Fitting a nanobody to an N-acetyltransferase domain-containing protein

This site on an N-acetyltransferase domain-containing protein poses a mixed chemical problem. Aromatic and branched hydrophobic side chains lie among lysine, arginine and exposed backbone, so a binder has to cover greasy surface without stranding polar groups away from water.

The target sequence is: MSDVSAVEIVPFSIEHKQAFRDLNVEWISKYFKMEESDYKSLDHPQEYILDKGGYIAMALIDRKAVGSCALIKMAQDGNYEVAKMGVDPSIHGQGIGKQLGIHVINKAKELGATRLYIESNRILVPAVSLYKKLGFQEVSGIESPYERCDIQMEMILV

The starting nanobody is: EVQLVESGGGLVQPGGSLTLSCAASGFVSSILIAAWYRQAPGKKRELVAGIEDPRNTDYMDSVKGRFTISRDNAKNSVYLQMNSLRAEDTAVYYCAALIKLRGLSGNAKAYWGQGTLVTVSS

The predicted pose of the binder on its target:
């Protein structure tokens, strides 16, 4: 069996900065436009994500970054946003997004999170489908900093 | 100006089939992603299926194996083949598409159709 490239999920470190940015700029700029919050998070992940108590997961295959997902700590205690899920489009059917999603949910539980929050767009069918399968449910009435956002989802953690 | 127009809804018996069509009109350069959503009475709108290209499709679990999304780029059209229909498939079905306009370089925009009613009843 020579068919397995093991996926390793590791915490972000400085050598992943360019890959984190590139993985997310790719889908954002392909489908939408970069917004102010994207520049903050992607150009300055230490300041806007990690220093504020957040977390970034990187998925690696053969030491190459092929995916990312972030937890951004929100102002309300116990609330984290799942954001900046980006997967290299050249990686076929390997479930990288699902593995990253499961990983960051587990990491959020370790951080004491009680609620996870997502902003997305309904046209991003693979993403919306994944989040529903992971247990997220749609919510309404929340203002978003992103013009591209037309669906908001949450997961209540025990 | 781009418009999405759905057609093909109607009344069908359980176990029956329907094909929904969605045509994009206007100065369309390309459809980047298309999707079908549905909304049953008293429920939230939910994803049914999405397509970027024939090898990159996604389905909600309850319709896998019964529904097929496809597209015809020459006609700027998107289809949803619905087989083995059940009462719980009764809903208004909405087409959505991320469309790049002809003559513009840059951002695409999401468009939504008005919806077409599918009723599955004995």
């Amino acid at each position: 069996m020579s068919d397995v490239s093991a996926v390793e999920i590791v915490p972000f470190s400085i050598e992943h900065k360019q890959a984190f940015r590139d993985l997310n700029v790719e889908w954002i700029s392909k489908y939408f436009k970069m917004e102010e919050s994207d520049y903050k998070s992607l150009d300055h992940p230490q300041e806007y994500i990690l220093d504020k108590g957040g977390y970034i997961a990187m998925a690696l295959i053969d030491r190459k970054a092929v995916g990312s997902c972030a937890l951004i700590k929100m102002a309300q205690d116990g609330n984290y946003e799942v954001a900046k899920m980006g997967v290299d489009p050249s990686i076929h059917g390997q479930g990288i997004g699902k593995q990253l999603g499961i990983h960051v949910i587990n990491k959020a539980k370790e951080l004491g999170a009680t609620r996870l929050y997502i902003e997305s767009n309904r046209i991003l069918v693979p993403a919306v489908s994944l989040y529903k399968k992971l247990g997220f449910q749609e919510v309404s009435g929340i203002e978003s900093p992103y013009e591209r956002c037309d669906i908001q989802m949450e997961m209540i953690l025990v | 100006e781009v418009q999405l127009v759905e057609s093909g809804g109607g009344l069908v018996q359980p176990g029956g089939s329907l094909t929904l069509s969605c045509a994009a009109s206007g100065f369309v350069s390309s459809i980047l992603i298309a999707a079908w959503y549905r909304q049953a009475p008293g429920k939230k709108r939910e994803l049914v299926a999405g397509i970027e290209d024939p090898r990159n499709t996604d389905y909600m679990d309850s319709v896998k194996g019964r529904f097929t999304i496809s597209r015809d780029n020459a006609k700027n059209s998107v289809y949803l083949q619905m087989n083995s229909l059940r009462a719980e498939d009764t809903a208004v079905y909405y087409c959505a598409a991320l469309i790049k306009l002809r003559g513009l370089s840059g951002n695409a925009k999401a468009y939504w159709g008005q919806g077409t009613l599918v009723t599955v009843s004995s």

All structures and outcomes here are computed predictions, untested by experiment. Numbering runs sequentially along each chain, not by an antibody scheme.

At the start, binder Leu32, Ile33 and Leu98 gather around target Tyr31, the latter two also reaching target Ile123. Binder Tyr37 and Trp112 lie against target Arg122, and binder Glu52 pairs with target Lys30. Each mutant is built on and compared with the working design, meaning the best so far.

It would seem that D58Y, in CDR2, leaves predicted affinity about where it was. Aspartate rests on target Val125 and hydrogen bonds to target Ser129, whereas tyrosine covers target Val125 and Pro126. The extra nonpolar contact may just offset the lost bond. Asp58 stays.

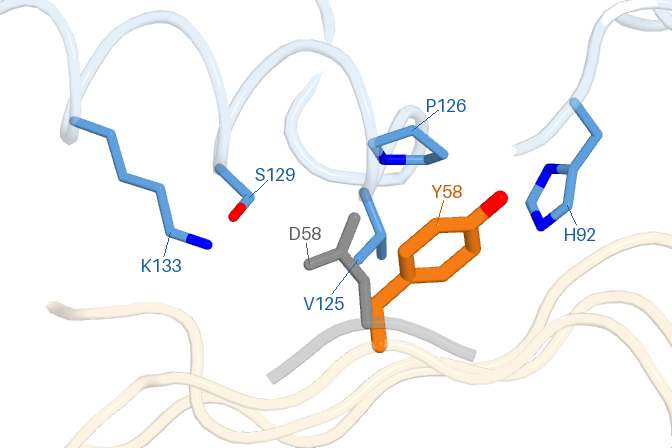
D58Y near target Val125, Pro126 and Ser129, with the old side chain gray, the new one orange and target residues blue. Only one of the repeated predictions is pictured each time, with dashes for its possible hydrogen bonds; only those that persist from model to model count as bonds in the text.

In modelled binding, A97R/N107R presumably makes the binder far inferior to the working design. In CDR3, Ala97 grazes target Ile123 and Asn107 leans on target Lys33, but the mutant cannot be placed reliably. Long cations may suit neither a hydrophobic neighbor nor a positive one.

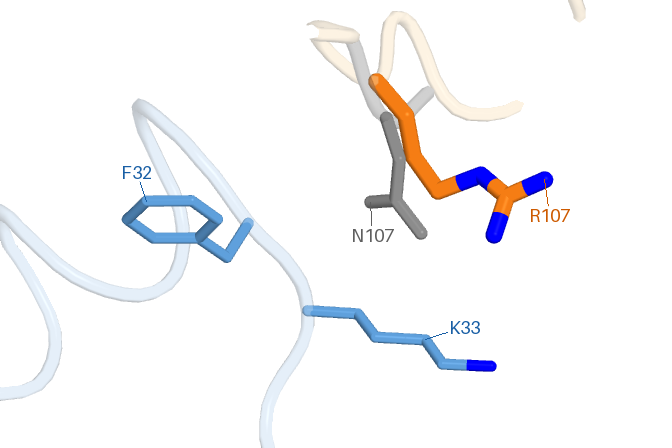
N107R beside target Phe32 and Lys33.

One would expect the L98K/A108K mutant to bind much more weakly than the working design. In CDR3, Leu98 sits against target Tyr31 and Ile123, and Ala108 brushes that tyrosine. No dependable complex emerges with the lysines, plausibly because burying charge there is costly.

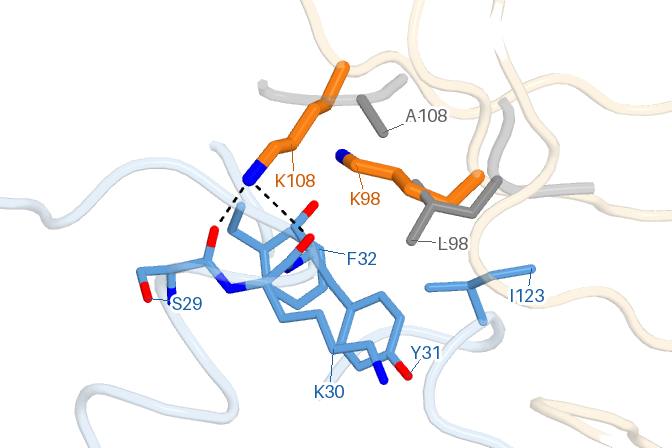
L98K/A108K with target Tyr31, Phe32 and Ile123.

For A35V/N107V, predicted binding probably deteriorates. Ala35 in CDR1 lightly touches target Ile123 and Val125, while binder Asn107 meets target Lys33. The mutant's placement is uncertain, so contacts cannot show which valine is responsible.

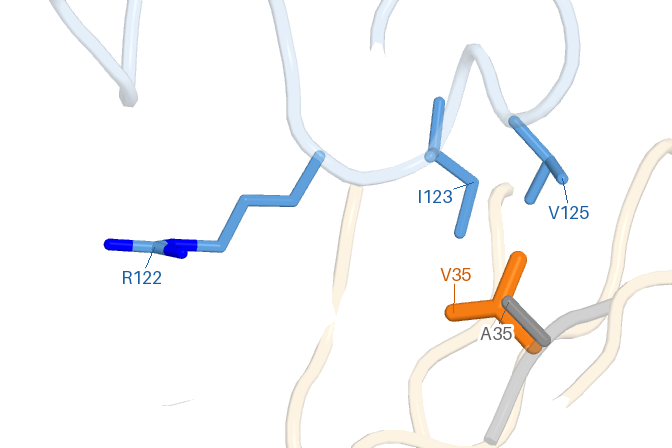
A35V near target Arg122, Ile123 and Val125.

The computed effect of D58V on binding is roughly neutral. Like tyrosine, valine gives up the hydrogen bond to target Ser129 and lies against target Val125 and Pro126. This position appears to tolerate quite different side chains, and the aspartate is retained.

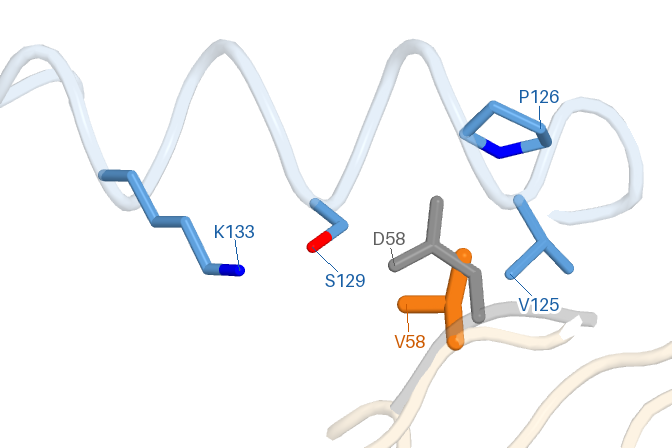
D58V with target Val125, Pro126 and Ser129.

The predicted binding outcome for I33Y/A97L is a large loss. Ile33 in CDR1 spans target Tyr31 and Ile123, with binder Ala97 just reaching the latter. The mutant has no trustworthy docking geometry. Neither substitution adds charge, so excess bulk is a reasonable suspect.

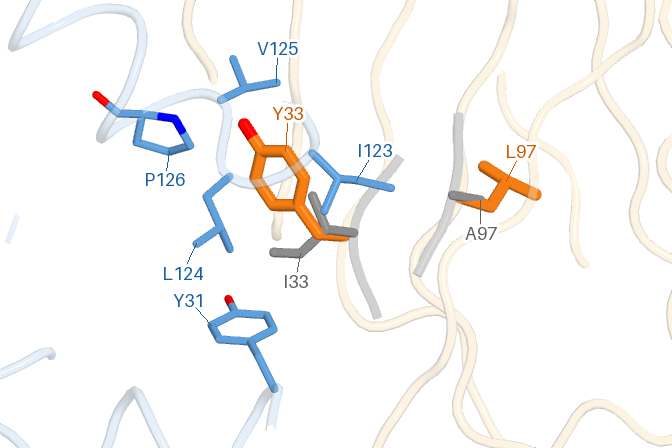
I33Y/A97L with target Tyr31, Ile123 and Val125.

It would seem that A97R alone leaves predicted affinity lower. Alanine's light contact with target Ile123 gives way to an unresolved binding mode. This arginine is thus unfavorable by itself, and the larger drop with A97R/N107R suggests that the second arginine adds harm.

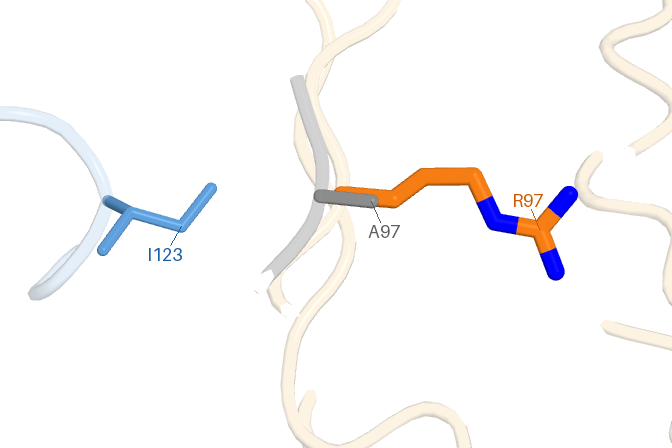
A97R beside target Ile123.

A97M/L98Y presumably makes the binder far inferior in modelled binding. The original alanine and leucine both border target Ile123, and the leucine also meets target Tyr31. The larger pair finds no convincing fit, perhaps through crowding, though neither can be blamed individually.

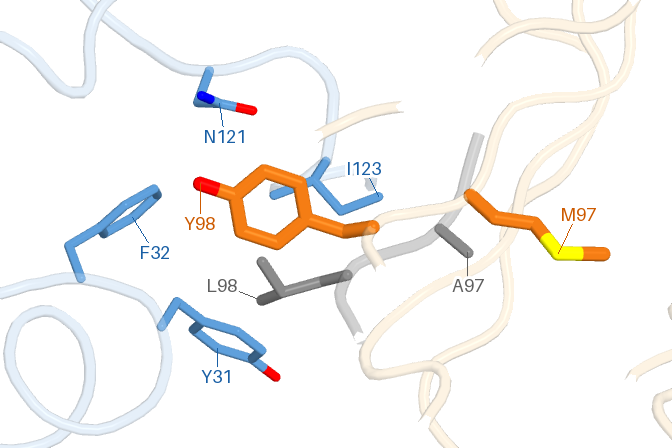
A97M/L98Y with target Tyr31, Phe32 and Ile123.

One would expect G50L/N107D to bind far more weakly than the working design. Gly50 in CDR2 skims target Val125, and binder Asn107 rests against target Lys33. An aspartate could in principle pair with that lysine, but no reliable structure supports this or separates the two effects.

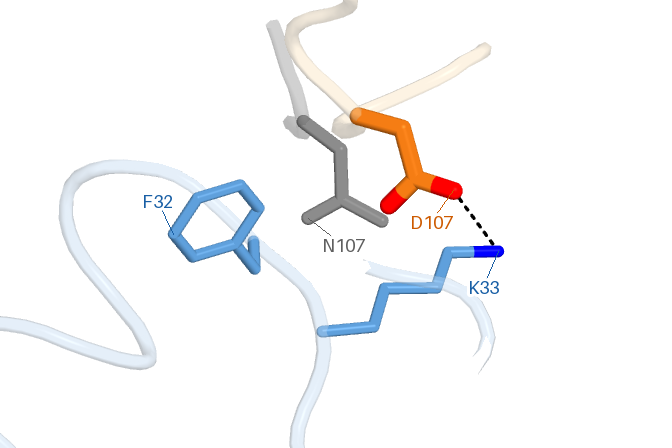
N107D near target Phe32 and Lys33.

For A110V, in CDR3, predicted binding improves greatly. Alanine makes no lasting target contact, whereas valine reaches target Ile123. Its added methyl groups likely fill a gap beside that hydrophobic side chain. This mutant becomes the working design.

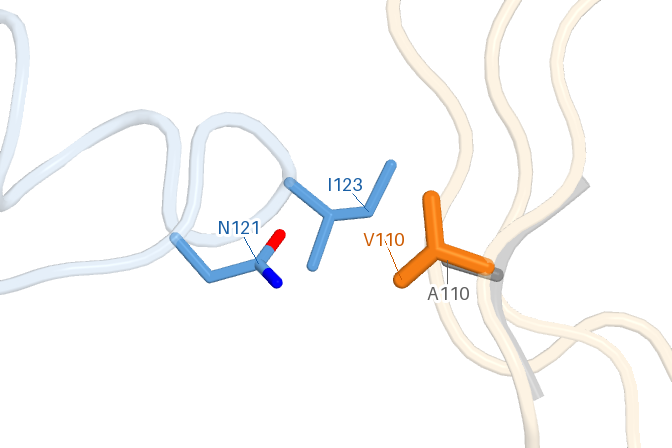
A110V with target Asn121 and Ile123.

The computed effect of A35K/D58L on binding is strongly negative. Binder Ala35 borders target Ile123 and Val125, and binder Asp58 lies on that valine; the mutant's contacts are unresolved. Since position 58 accepts other hydrophobic residues, lysine at the greasy patch is the likelier cause, though it is not tested alone.

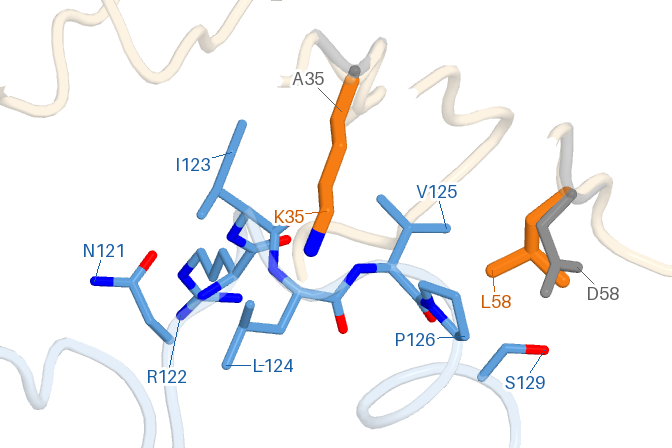
A35K/D58L laid onto the earlier design's pose, with target Ile123, Val125 and Pro126.

The predicted binding outcome for T57I/A108G is a gain. Position 57 in CDR2 has no consistent target contact before or after, and position 108 still only brushes target Tyr31. Elsewhere, binder Asp58 picks up target Pro126, and binder Asn107 hydrogen bonds to the backbone of target Ser29. Glycine may let CDR3 settle differently, but the credit cannot be divided. Both substitutions carry forward.

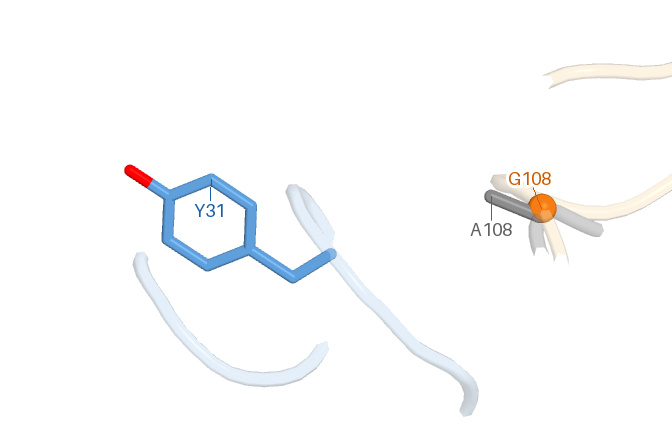
A108G beside target Tyr31.

It would seem that R55N/V110I leaves predicted affinity much lower. Position 55 in CDR2 has no steady target partner either way. Binder Ile110 keeps target Ile123 and adds target Phe32, but binder Glu52 loses its packing against target Tyr31, as does binder Asp58 against target Pro126. The larger side chain may shift the interface, or losing Arg55 may alter CDR2.

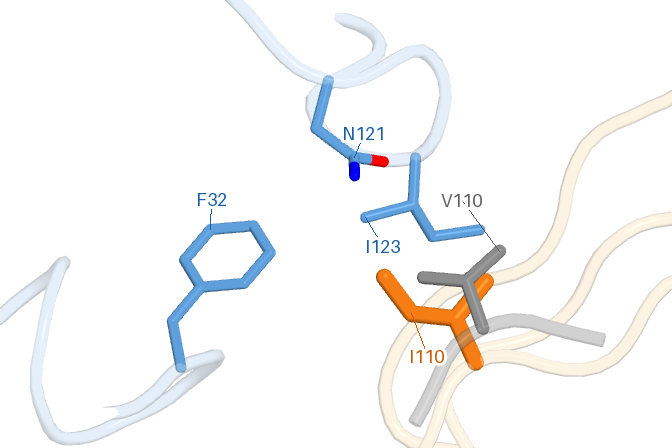
V110I with target Phe32, Asn121 and Ile123.

In modelled binding, A96L/L98V presumably makes the binder far inferior to the working design. In CDR3, Ala96 just reaches target Ile123 and Leu98 presses on target Tyr31. Enlarging one while shortening the other yields no credible complex, suggesting that hydrophobicity needs the matching shape.

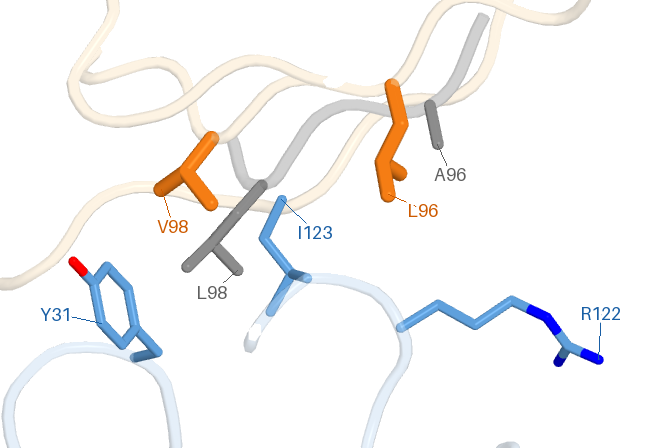
A96L/L98V with target Tyr31, Arg122 and Ile123.

One would expect V28I/N107G to bind more tightly than the working design. Position 28 in CDR1 makes no stable target contact in either form. Binder Asn107 by now hydrogen bonds to the backbone of target Ser29 and Phe32 and lies against target Tyr31 and Phe32. Gly107 instead bonds backbone to backbone with target Phe32, and binder Gly108 does likewise with target Tyr31. Binder Leu98 regains target Ile123, while binder Lys44, Leu47 and Asp58 lose packing against target Glu138, Ser129 and Pro126, respectively. Closer main-chain pairing plausibly outweighs those losses, although Ile28 could contribute indirectly. Both substitutions are kept.

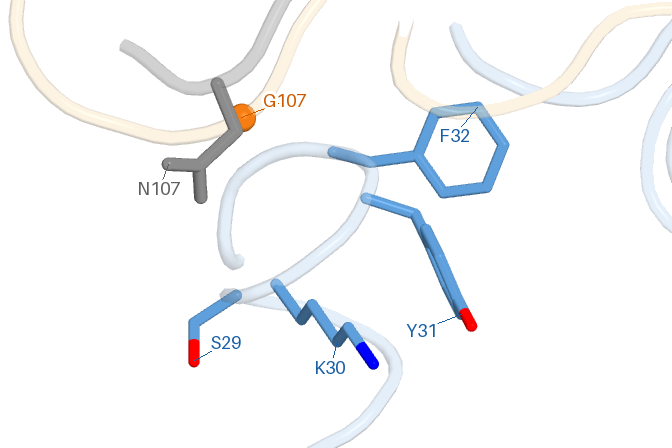
N107G with target Ser29, Tyr31 and Phe32.

For G50L/D58S, predicted binding deteriorates sharply. Binder Leu50 settles against target Val125, which glycine only skims, while Ser58 loses the aspartate's hold on that valine. Binder Leu32 gains target Tyr31, but framework Tyr37 and Trp112 stop packing against target Arg122. Leucine may wedge the surfaces apart, which would fit both mutants containing it.

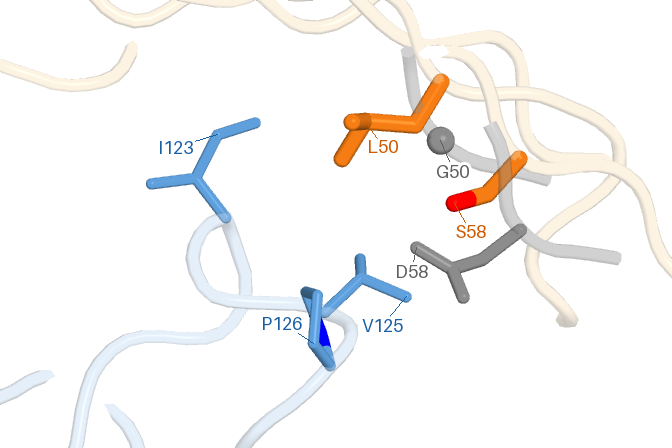
G50L/D58S with target Ile123, Val125 and Pro126.

The computed effect of G106M/G108A on binding is negative. In CDR3, Gly106 grazes target Ser29 and Phe32, whereas methionine finds no steady partner. The backbone bonds from binder positions 107 and 108 to target Phe32 and Tyr31 disappear, though binder Leu47 and Asp58 recover target Ser129 and Pro126. Either new side chain could disfavor the loop shape needed for pairing.

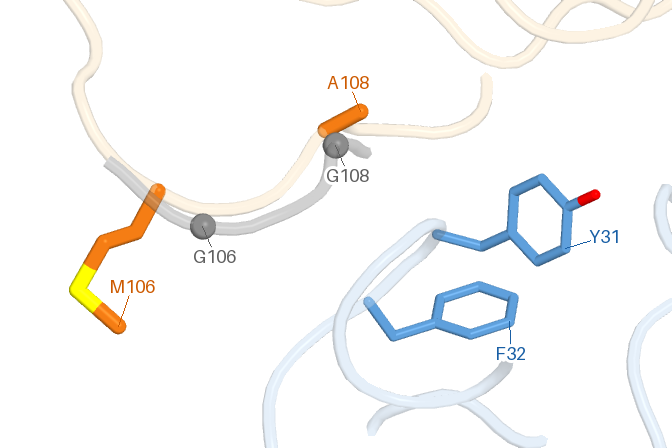
G106M/G108A with target Tyr31 and Phe32.

The best design overall is V28I/T57I/N107G/A108G/A110V, predicted to bind far better than the start and with a confidently modelled interface.

Its sequence is: EVQLVESGGGLVQPGGSLTLSCAASGFISSILIAAWYRQAPGKKRELVAGIEDPRNIDYMDSVKGRFTISRDNAKNSVYLQMNSLRAEDTAVYYCAALIKLRGLSGGGKVYWGQGTLVTVSS

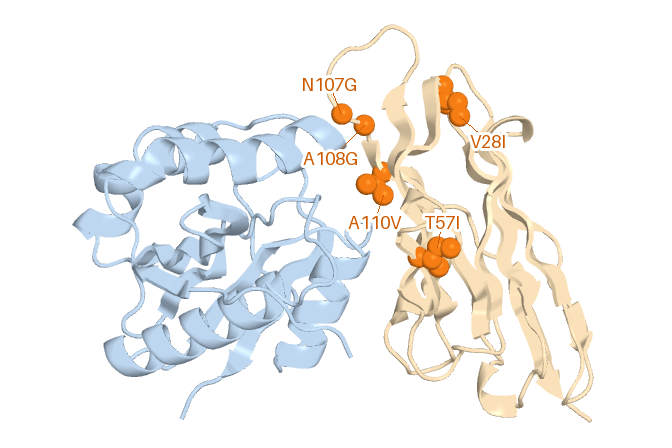
The final complex, with the target pale blue, the binder pale orange and side chains that differ from the start as orange spheres.

The predictions favor aliphatic side chains of matching size around target Tyr31, Phe32 and Ile123, supplied by binder Ile33, Leu98 and Val110. That valine is the only gain traced to a single substitution. They also favor glycines at binder 107 and 108, where the main chain pairs with the target's. Around this core, aromatic binder Tyr37 and Trp112 hold target Arg122, acidic binder Glu52 engages target Lys30 and Tyr31, binder Leu47 covers target Val125, and binder Lys44 bonds to the backbone of target Glu138.

Binder position 58 accepts aspartate, valine or tyrosine about equally. The predictions argue against arginine at 97 and, on evidence from paired substitutions only, against added bulk at 33, 35, 50, 96 and 97, replacing Leu98, going beyond valine at 110, or pushing positive charge into the hydrophobic patch.